A single glutamate is the only acidic residue in an otherwise largely hydrophobic and polar site on bacterial small ribosomal subunit protein bS6. The site spans a β-sheet face and neighboring loops, and the binder is a nanobody (VHH). All structures and effects on binding here are computed rather than measured, and each outcome reflects how a structure prediction model rates the interface.

Target sequence: MAGEVRDYEMVYILRPDLDEEGRRAKIAKVQQIIESEEGTVQTTDEWGTRILAYEIDHFREGYYVLVTFALPADRVRKVEERLAMDDALLRYQTVRVSKN

Starting nanobody: EVQLLESGGGEVQPGGSLRLSCAASGFILSYFYMSWYRQAPGKQREWVSIIDVDGSISYAESVKGRFTISRDNAKNTLYLQMSSLRAEDTAVYYCARVFDLLGRYEEPVPAYWGQGTLVTVKP

Folding the sequences together gives this model.
Amino acid sequence: MAGEVRDYEMVYILRPDLDEEGRRAKIAKVQQIIESEEGTVQTTDEWGTRILAYEIDHFREGYYVLVTFALPADRVRKVEERLAMDDALLRYQTVRVSKN
Amino acid sequence: EVQLLESGGGEVQPGGSLRLSCAASGFILSYFYMSWYRQAPGKQREWVSIIDVDGSISYAESVKGRFTISRDNAKNTLYLQMSSLRAEDTAVYYCARVFDLLGRYEEPVPAYWGQGTLVTVKP
């Protein structure tokens, strides 16, 4: 049996040098990764470009996105491993919001 | 749903004190990084203080020694005790649930906000 489904929030930062079409493609890819692990994306909220508190991969800015989703708890690591392979994502952090 | 509800704002004389409260619902407050921000008229919202899940605390330099952040886990409530208030502390104060994405307490990443509570320090 897969892990129990939990609610999560993830913030991630995209490289600022993507054009609108490339940015849209990466946001869609994050959703597809979550869904491929039997998750369901609930919301995606684009916060836009912000100045980073410190330089990451030679960028001083990044494009922030908040995604909320449901996912089997034992799949979170796999989702994050797949995200780690995409150099367009500068940073990401997942937190569980449901207490069950 | 996640809700944050600030209260305790009001008018106060310089040198006075106020205690702000932020009642959280829809999540367990102690599982998350929590921050106070403030926004003076015509200014950008600025970070004031943060408390992390283990109780570690940090403050903006402008309020250090005058403000104290705390929480009551049984009441699921965050507090900001303000003392020695000055005219420049006049602002709408916001409670926020934040991410520690960048690993610096003074640079949290806010995800959810309360409605704010107005603090006015009379000239």

Numbering runs sequentially along each chain, without an antibody scheme. At the start, CDR3 lies across the sheet, meets that glutamate (E9) and reaches the target loop at A53 and Y54, while CDR1 sits near the target's C-terminal end. Each variant is made from the working design, the best so far, and compared with it.

## Variant 1: Y112->N

In CDR3, Y112 rests against target E9 and hydrogen bonds to it. Changing it to asparagine is predicted to weaken binding greatly. The variant has no reliable placement on the target. Asparagine can also form hydrogen bonds, but probably lacks the reach and packing surface of tyrosine.

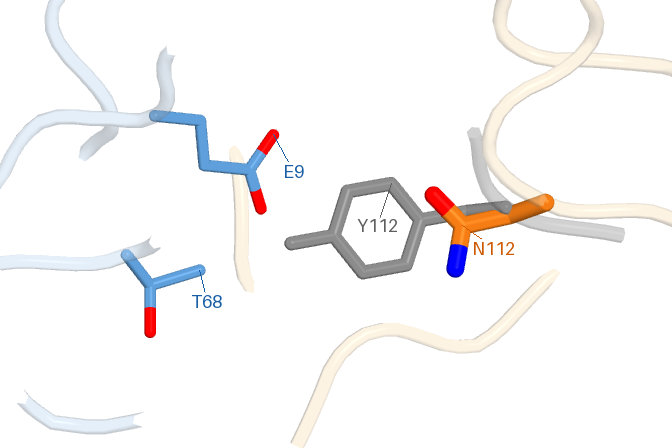
Y112->N near target E9 and T68, with the old side chain in gray, the new one in orange and target residues in blue. Here and below, any dashes link polar atoms that lie close in one sampled model; the description keeps to bonds found in a majority of the models.

## Variant 2: L102->F

L102, also in CDR3, contacts target Y54 and makes a backbone hydrogen bond to it. Phenylalanine here is predicted to strengthen binding greatly, and it enters the working design. F102 keeps both interactions and adds contacts with target I13, L52, A53 and Y64. The larger ring appears to fill a hydrophobic space between sheet and loop.

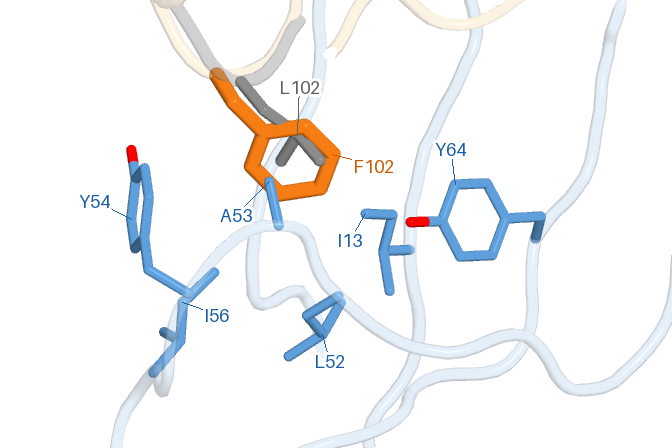
L102->F among target I13, L52, A53, Y54, I56 and Y64.

## Variant 3: G26->K

Lysine replaces CDR1 residue G26, which only grazes target S98 and K99. The change is predicted to be tolerated, with no clear gain, and is not kept. K26 makes no consistent target contact, so its side chain probably faces solvent.

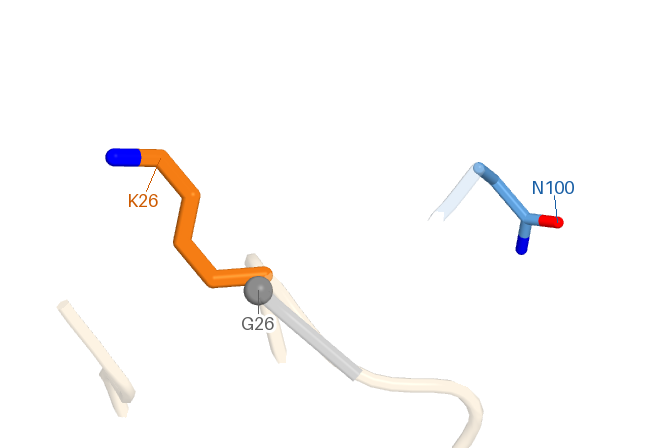
G26->K near target N100.

## Variant 4: P110->F

P110 in CDR3 makes only slight contact with target W47. With phenylalanine in its place, the variant is far inferior by the score. No dependable pose emerges, and so small a contact does not explain the loss. Proline may hold the loop in shape, or the new ring may not fit.

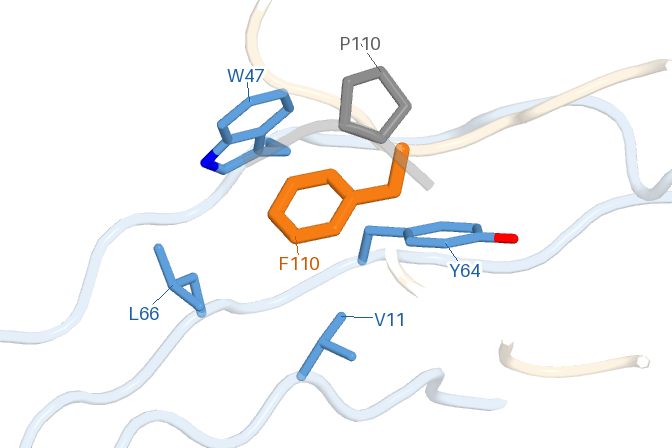
P110->F with target V11, W47, Y64 and L66.

## Variant 5: I28->L

CDR1 residue I28 lies against target S98 and N100. Its isomer leucine is predicted to leave binding about the same, and the working design keeps isoleucine. L28 still contacts S98, though no longer target N100, which suggests that the target's tail accepts some variation in side-chain shape.

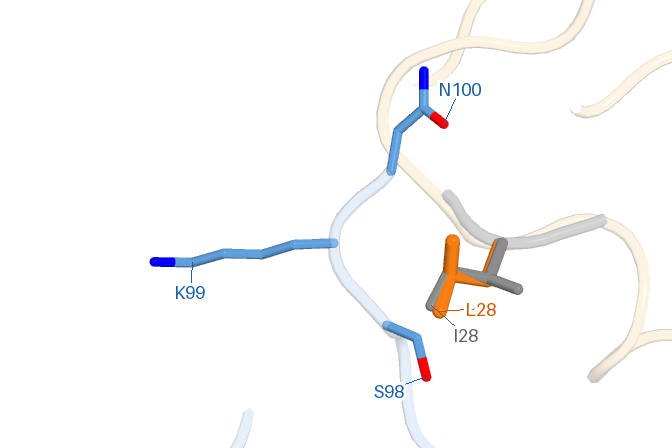
I28->L beside target S98, K99 and N100.

## Variant 6: P110->L

The CDR3 proline that brushes target W47 now becomes leucine. This change is predicted to be severely damaging, and the complex cannot be modelled with confidence. Since aromatic and aliphatic replacements fare alike, proline's restraint on the backbone is a plausible explanation, although both also add bulk.

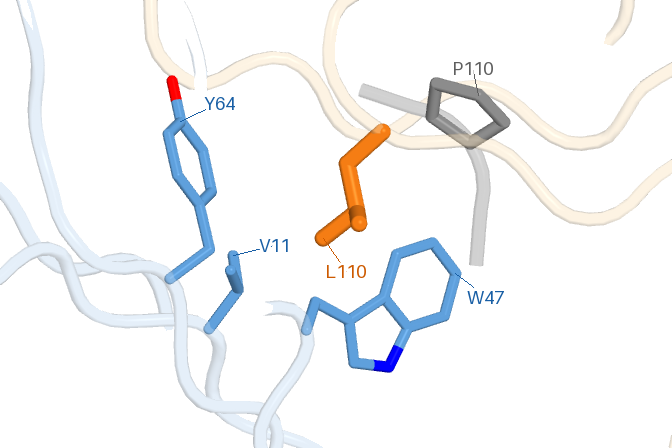
P110->L with target V11, W47 and Y64.

## Variant 7: F99->G/Y112->W

Two CDR3 aromatics change together. F99, which covers target E9, V11, L66, Q93 and V95, becomes glycine, and Y112, a partner of E9, becomes tryptophan. The pair is predicted to diminish binding sharply, leaving no trustworthy pose. Glycine removes a broad packing surface and tryptophan lacks the tyrosine hydroxyl, but their shares in the loss cannot be separated.

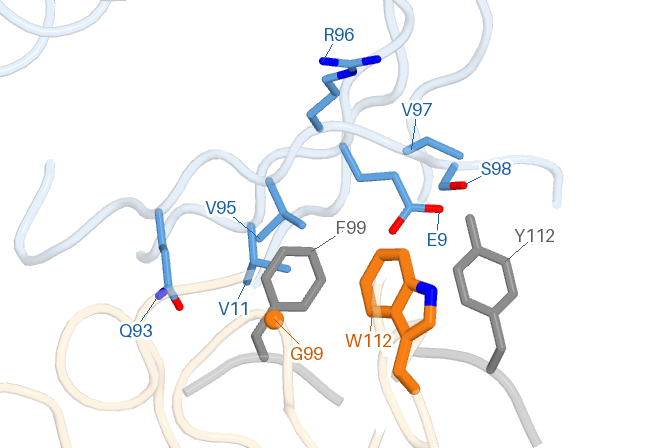
F99->G/Y112->W with target E9, V11, Q93 and V95 through S98.

## Variant 8: R97->Y

At the base of CDR3, R97 forms a salt bridge with target E9. A tyrosine there is predicted to weaken binding substantially. The variant's placement is uncertain, but a neutral ring cannot pair with the carboxylate as arginine does, and that loss is a likely cause.

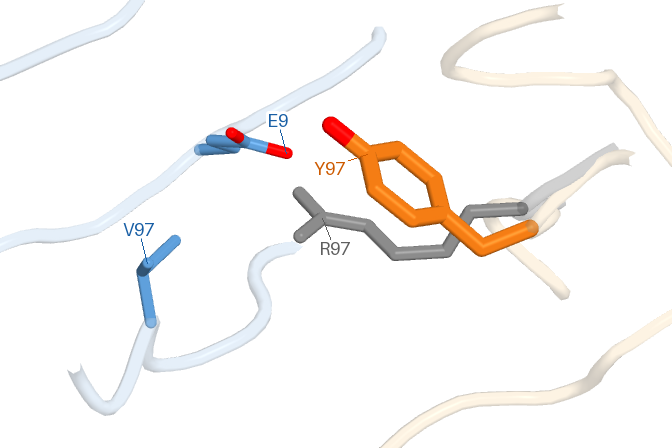
R97->Y laid onto the earlier design's pose, near target E9 and V97.

## Variant 9: I28->T/R104->G

Threonine replaces CDR1 residue I28, which touches target S98 and N100, and glycine replaces CDR3 residue R104, which leans on target Y54. By the score, the result is far inferior. No convincing complex is obtained. Losing arginine's contact with the tyrosine ring, loosening CDR3 or making position 28 more polar could each contribute, and neither change is tested alone.

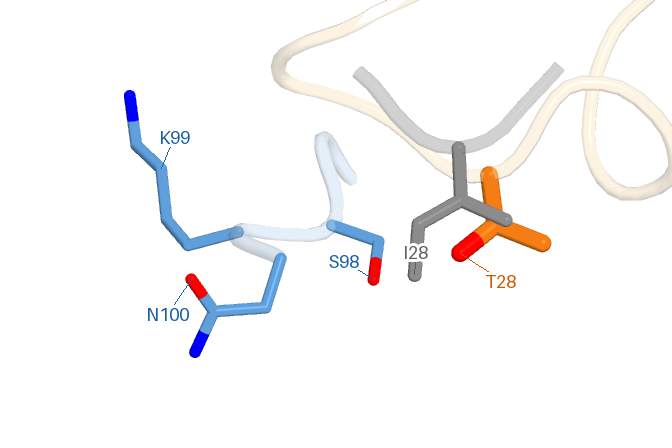
I28->T beside target S98, K99 and N100.

## Variant 10: E107->A

E107 in CDR3 sits against target A53. Trimming it to alanine is predicted to be advantageous, and the change is carried forward with F102. A107 only skims A53; elsewhere, binder F99 gains contact with target M10 and binder F32 loses contact with target V95. These shifts do not clearly explain the gain. It may come from removing a carboxylate that is costly to desolvate beside a nonpolar residue.

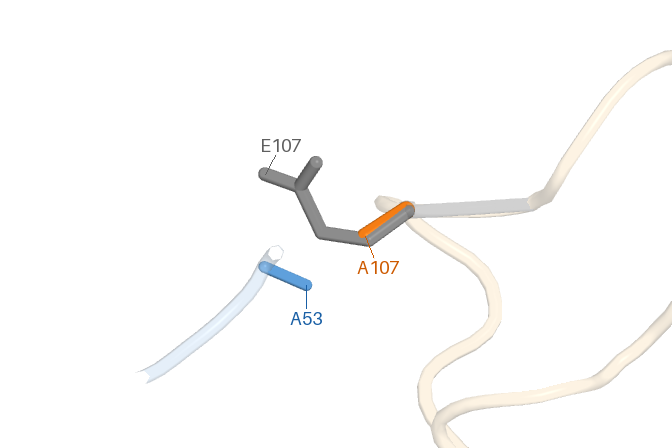
E107->A next to target A53.

## Variant 11: F99->L

In the working design, F99 contacts target E9, M10, V11, L66, Q93 and V95. Substituting leucine is predicted to be highly damaging, and no reliable binding mode is found. Hydrophobicity alone seems insufficient here, perhaps because leucine cannot cover the sheet as a flat ring does.

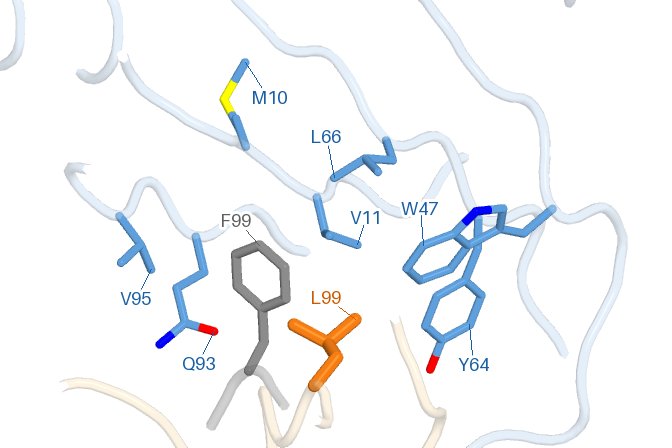
F99->L with target M10, V11, W47, Y64, L66, Q93 and V95.

## Variant 12: Y31->D/D100->N

CDR1 residue Y31, in marginal contact with target S98, becomes aspartate. CDR3 residue D100, which has a backbone hydrogen bond to target Q93, becomes asparagine. Together the changes are predicted to boost binding, and both join the working design.

D31 now hydrogen bonds to S98, and binder N100 keeps the bond to Q93. Nearby, binder F27 gains a backbone hydrogen bond to target N100, and binder I28 gains packing against target K99 and N100. Binder F99 loses its contact with target M10. A closer fit of CDR1 to the polar tail may underlie the gain, but neither change can be credited alone.

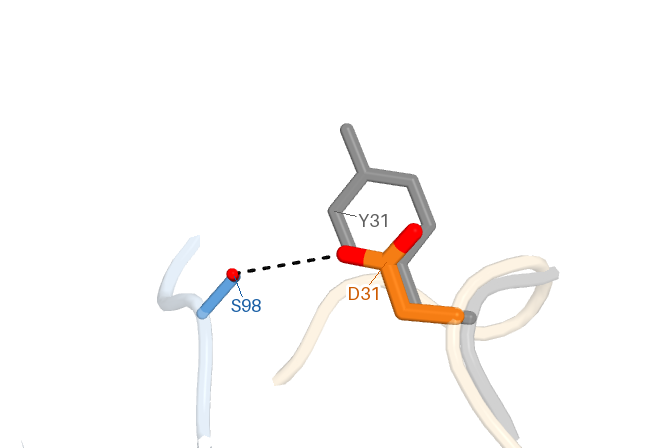
Y31->D next to target S98.

## Variant 13: F102->I

F102 now lies against target I13, L52, A53 and Y54, with its backbone hydrogen bond to Y54 intact. Isoleucine in its place is predicted to diminish binding greatly, and the pose becomes uncertain. Both leucine and isoleucine fall well short of phenylalanine, which suggests that bridging sheet and loop takes the ring's size and shape.

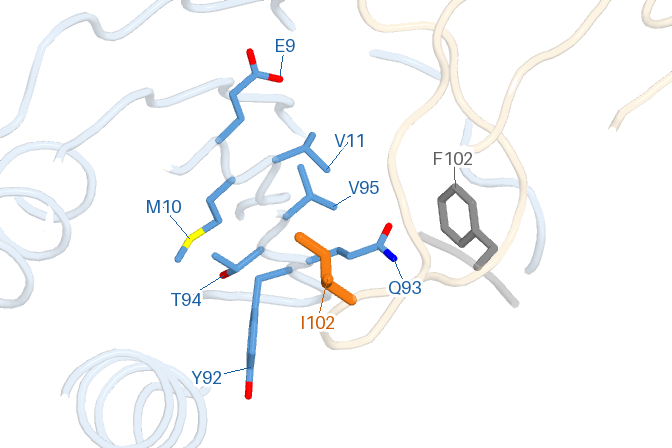
F102->I laid onto the earlier design's pose, with target E9 through V11 and Y92 through V95.

## Variant 14: F99->M

Methionine replaces the F99 ring that spans target E9, V11, L66, Q93 and V95. The variant is markedly inferior by the score and cannot be placed with confidence. Methionine is long and nonpolar, but its flexible chain is probably a poor substitute for a rigid aromatic face.

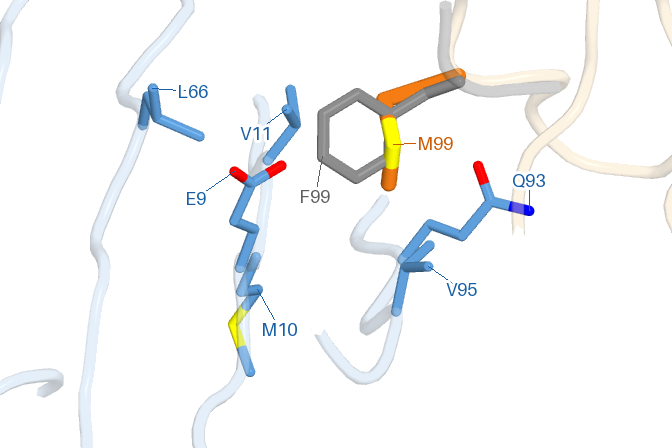
F99->M with target E9, M10, V11, L66, Q93 and V95.

## Variant 15: R97->N

R97, still paired with target E9, changes to asparagine. This is predicted to weaken binding severely, and no credible pose results. A small amide thus serves no better than the large tyrosine ring, consistent with a need for arginine's positive charge and reach.

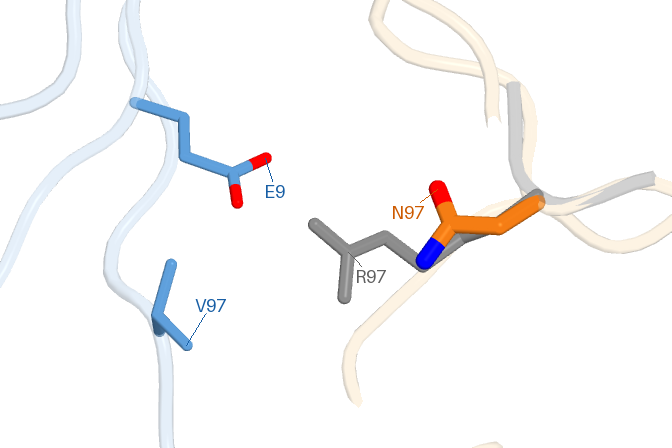
R97->N laid onto the earlier design's pose, near target E9 and V97.

## Variant 16: F99->Y/L101->E

F99, on target E9, V11, L66, Q93 and V95, becomes tyrosine. Its CDR3 neighbor L101, which contacts target V11, I13, R91, Y92 and Q93 and makes a backbone hydrogen bond to Q93, becomes glutamate. The combination is predicted to be very damaging, with no dependable model of the complex. Placing a charge against V11 and I13 is probably costly despite the nearby R91. The added hydroxyl at position 99 may also fit poorly, and the two effects are not separated.

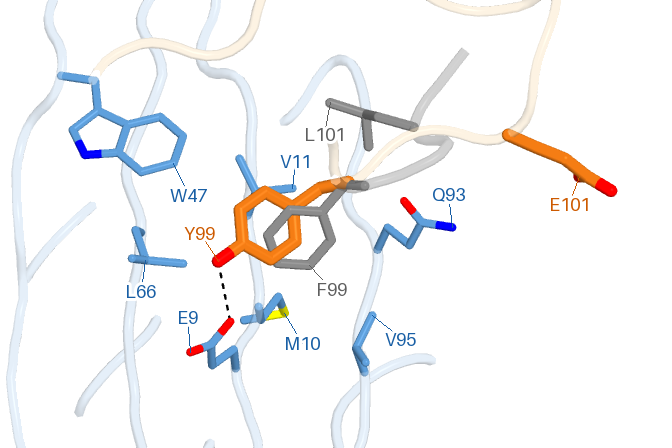
F99->Y/L101->E with target E9, M10, V11, W47, L66, Q93 and V95.

## The final design and what the site favors

The best design overall is variant 12, which carries Y31->D/D100->N/L102->F/E107->A. It is far superior to the start by the score, and its interface is predicted with confidence.

Final nanobody: EVQLLESGGGEVQPGGSLRLSCAASGFILSDFYMSWYRQAPGKQREWVSIIDVDGSISYAESVKGRFTISRDNAKNTLYLQMSSLRAEDTAVYYCARVFNLFGRYEAPVPAYWGQGTLVTVKP

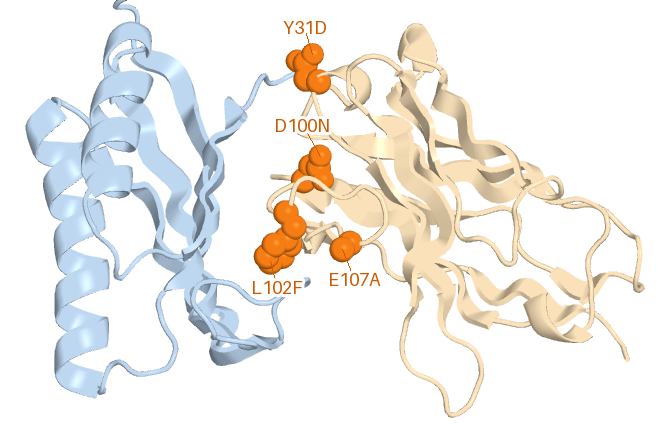
The whole final complex, with the target in pale blue, the binder in pale orange and side chains that differ from the start as orange spheres.

The predictions favor a binder whose CDR3 lays hydrophobic side chains across the sheet. Phenylalanine is preferred at position 99, over target V11, L66 and V95, and at position 102, between target I13 and the loop from L52 to Y54. Binder L101 packs between them, though it is only changed as part of a pair. Target E9 is best met by arginine at 97 for a salt bridge and tyrosine at 112 for a hydrogen bond. Proline is favored at 110, probably because it positions binder V109 and A111 against target W47.

At the rim, the predictions favor alanine over glutamate at binder position 107, and D31 together with N100. CDR1 allows some latitude, tolerating lysine at 26 and leucine at 28. The changes they advise against are nonaromatic residues at 99 or 102, neutral residues at 97, asparagine at 112 and bulky replacements for P110, along with the pairs I28->T/R104->G and F99->Y/L101->E.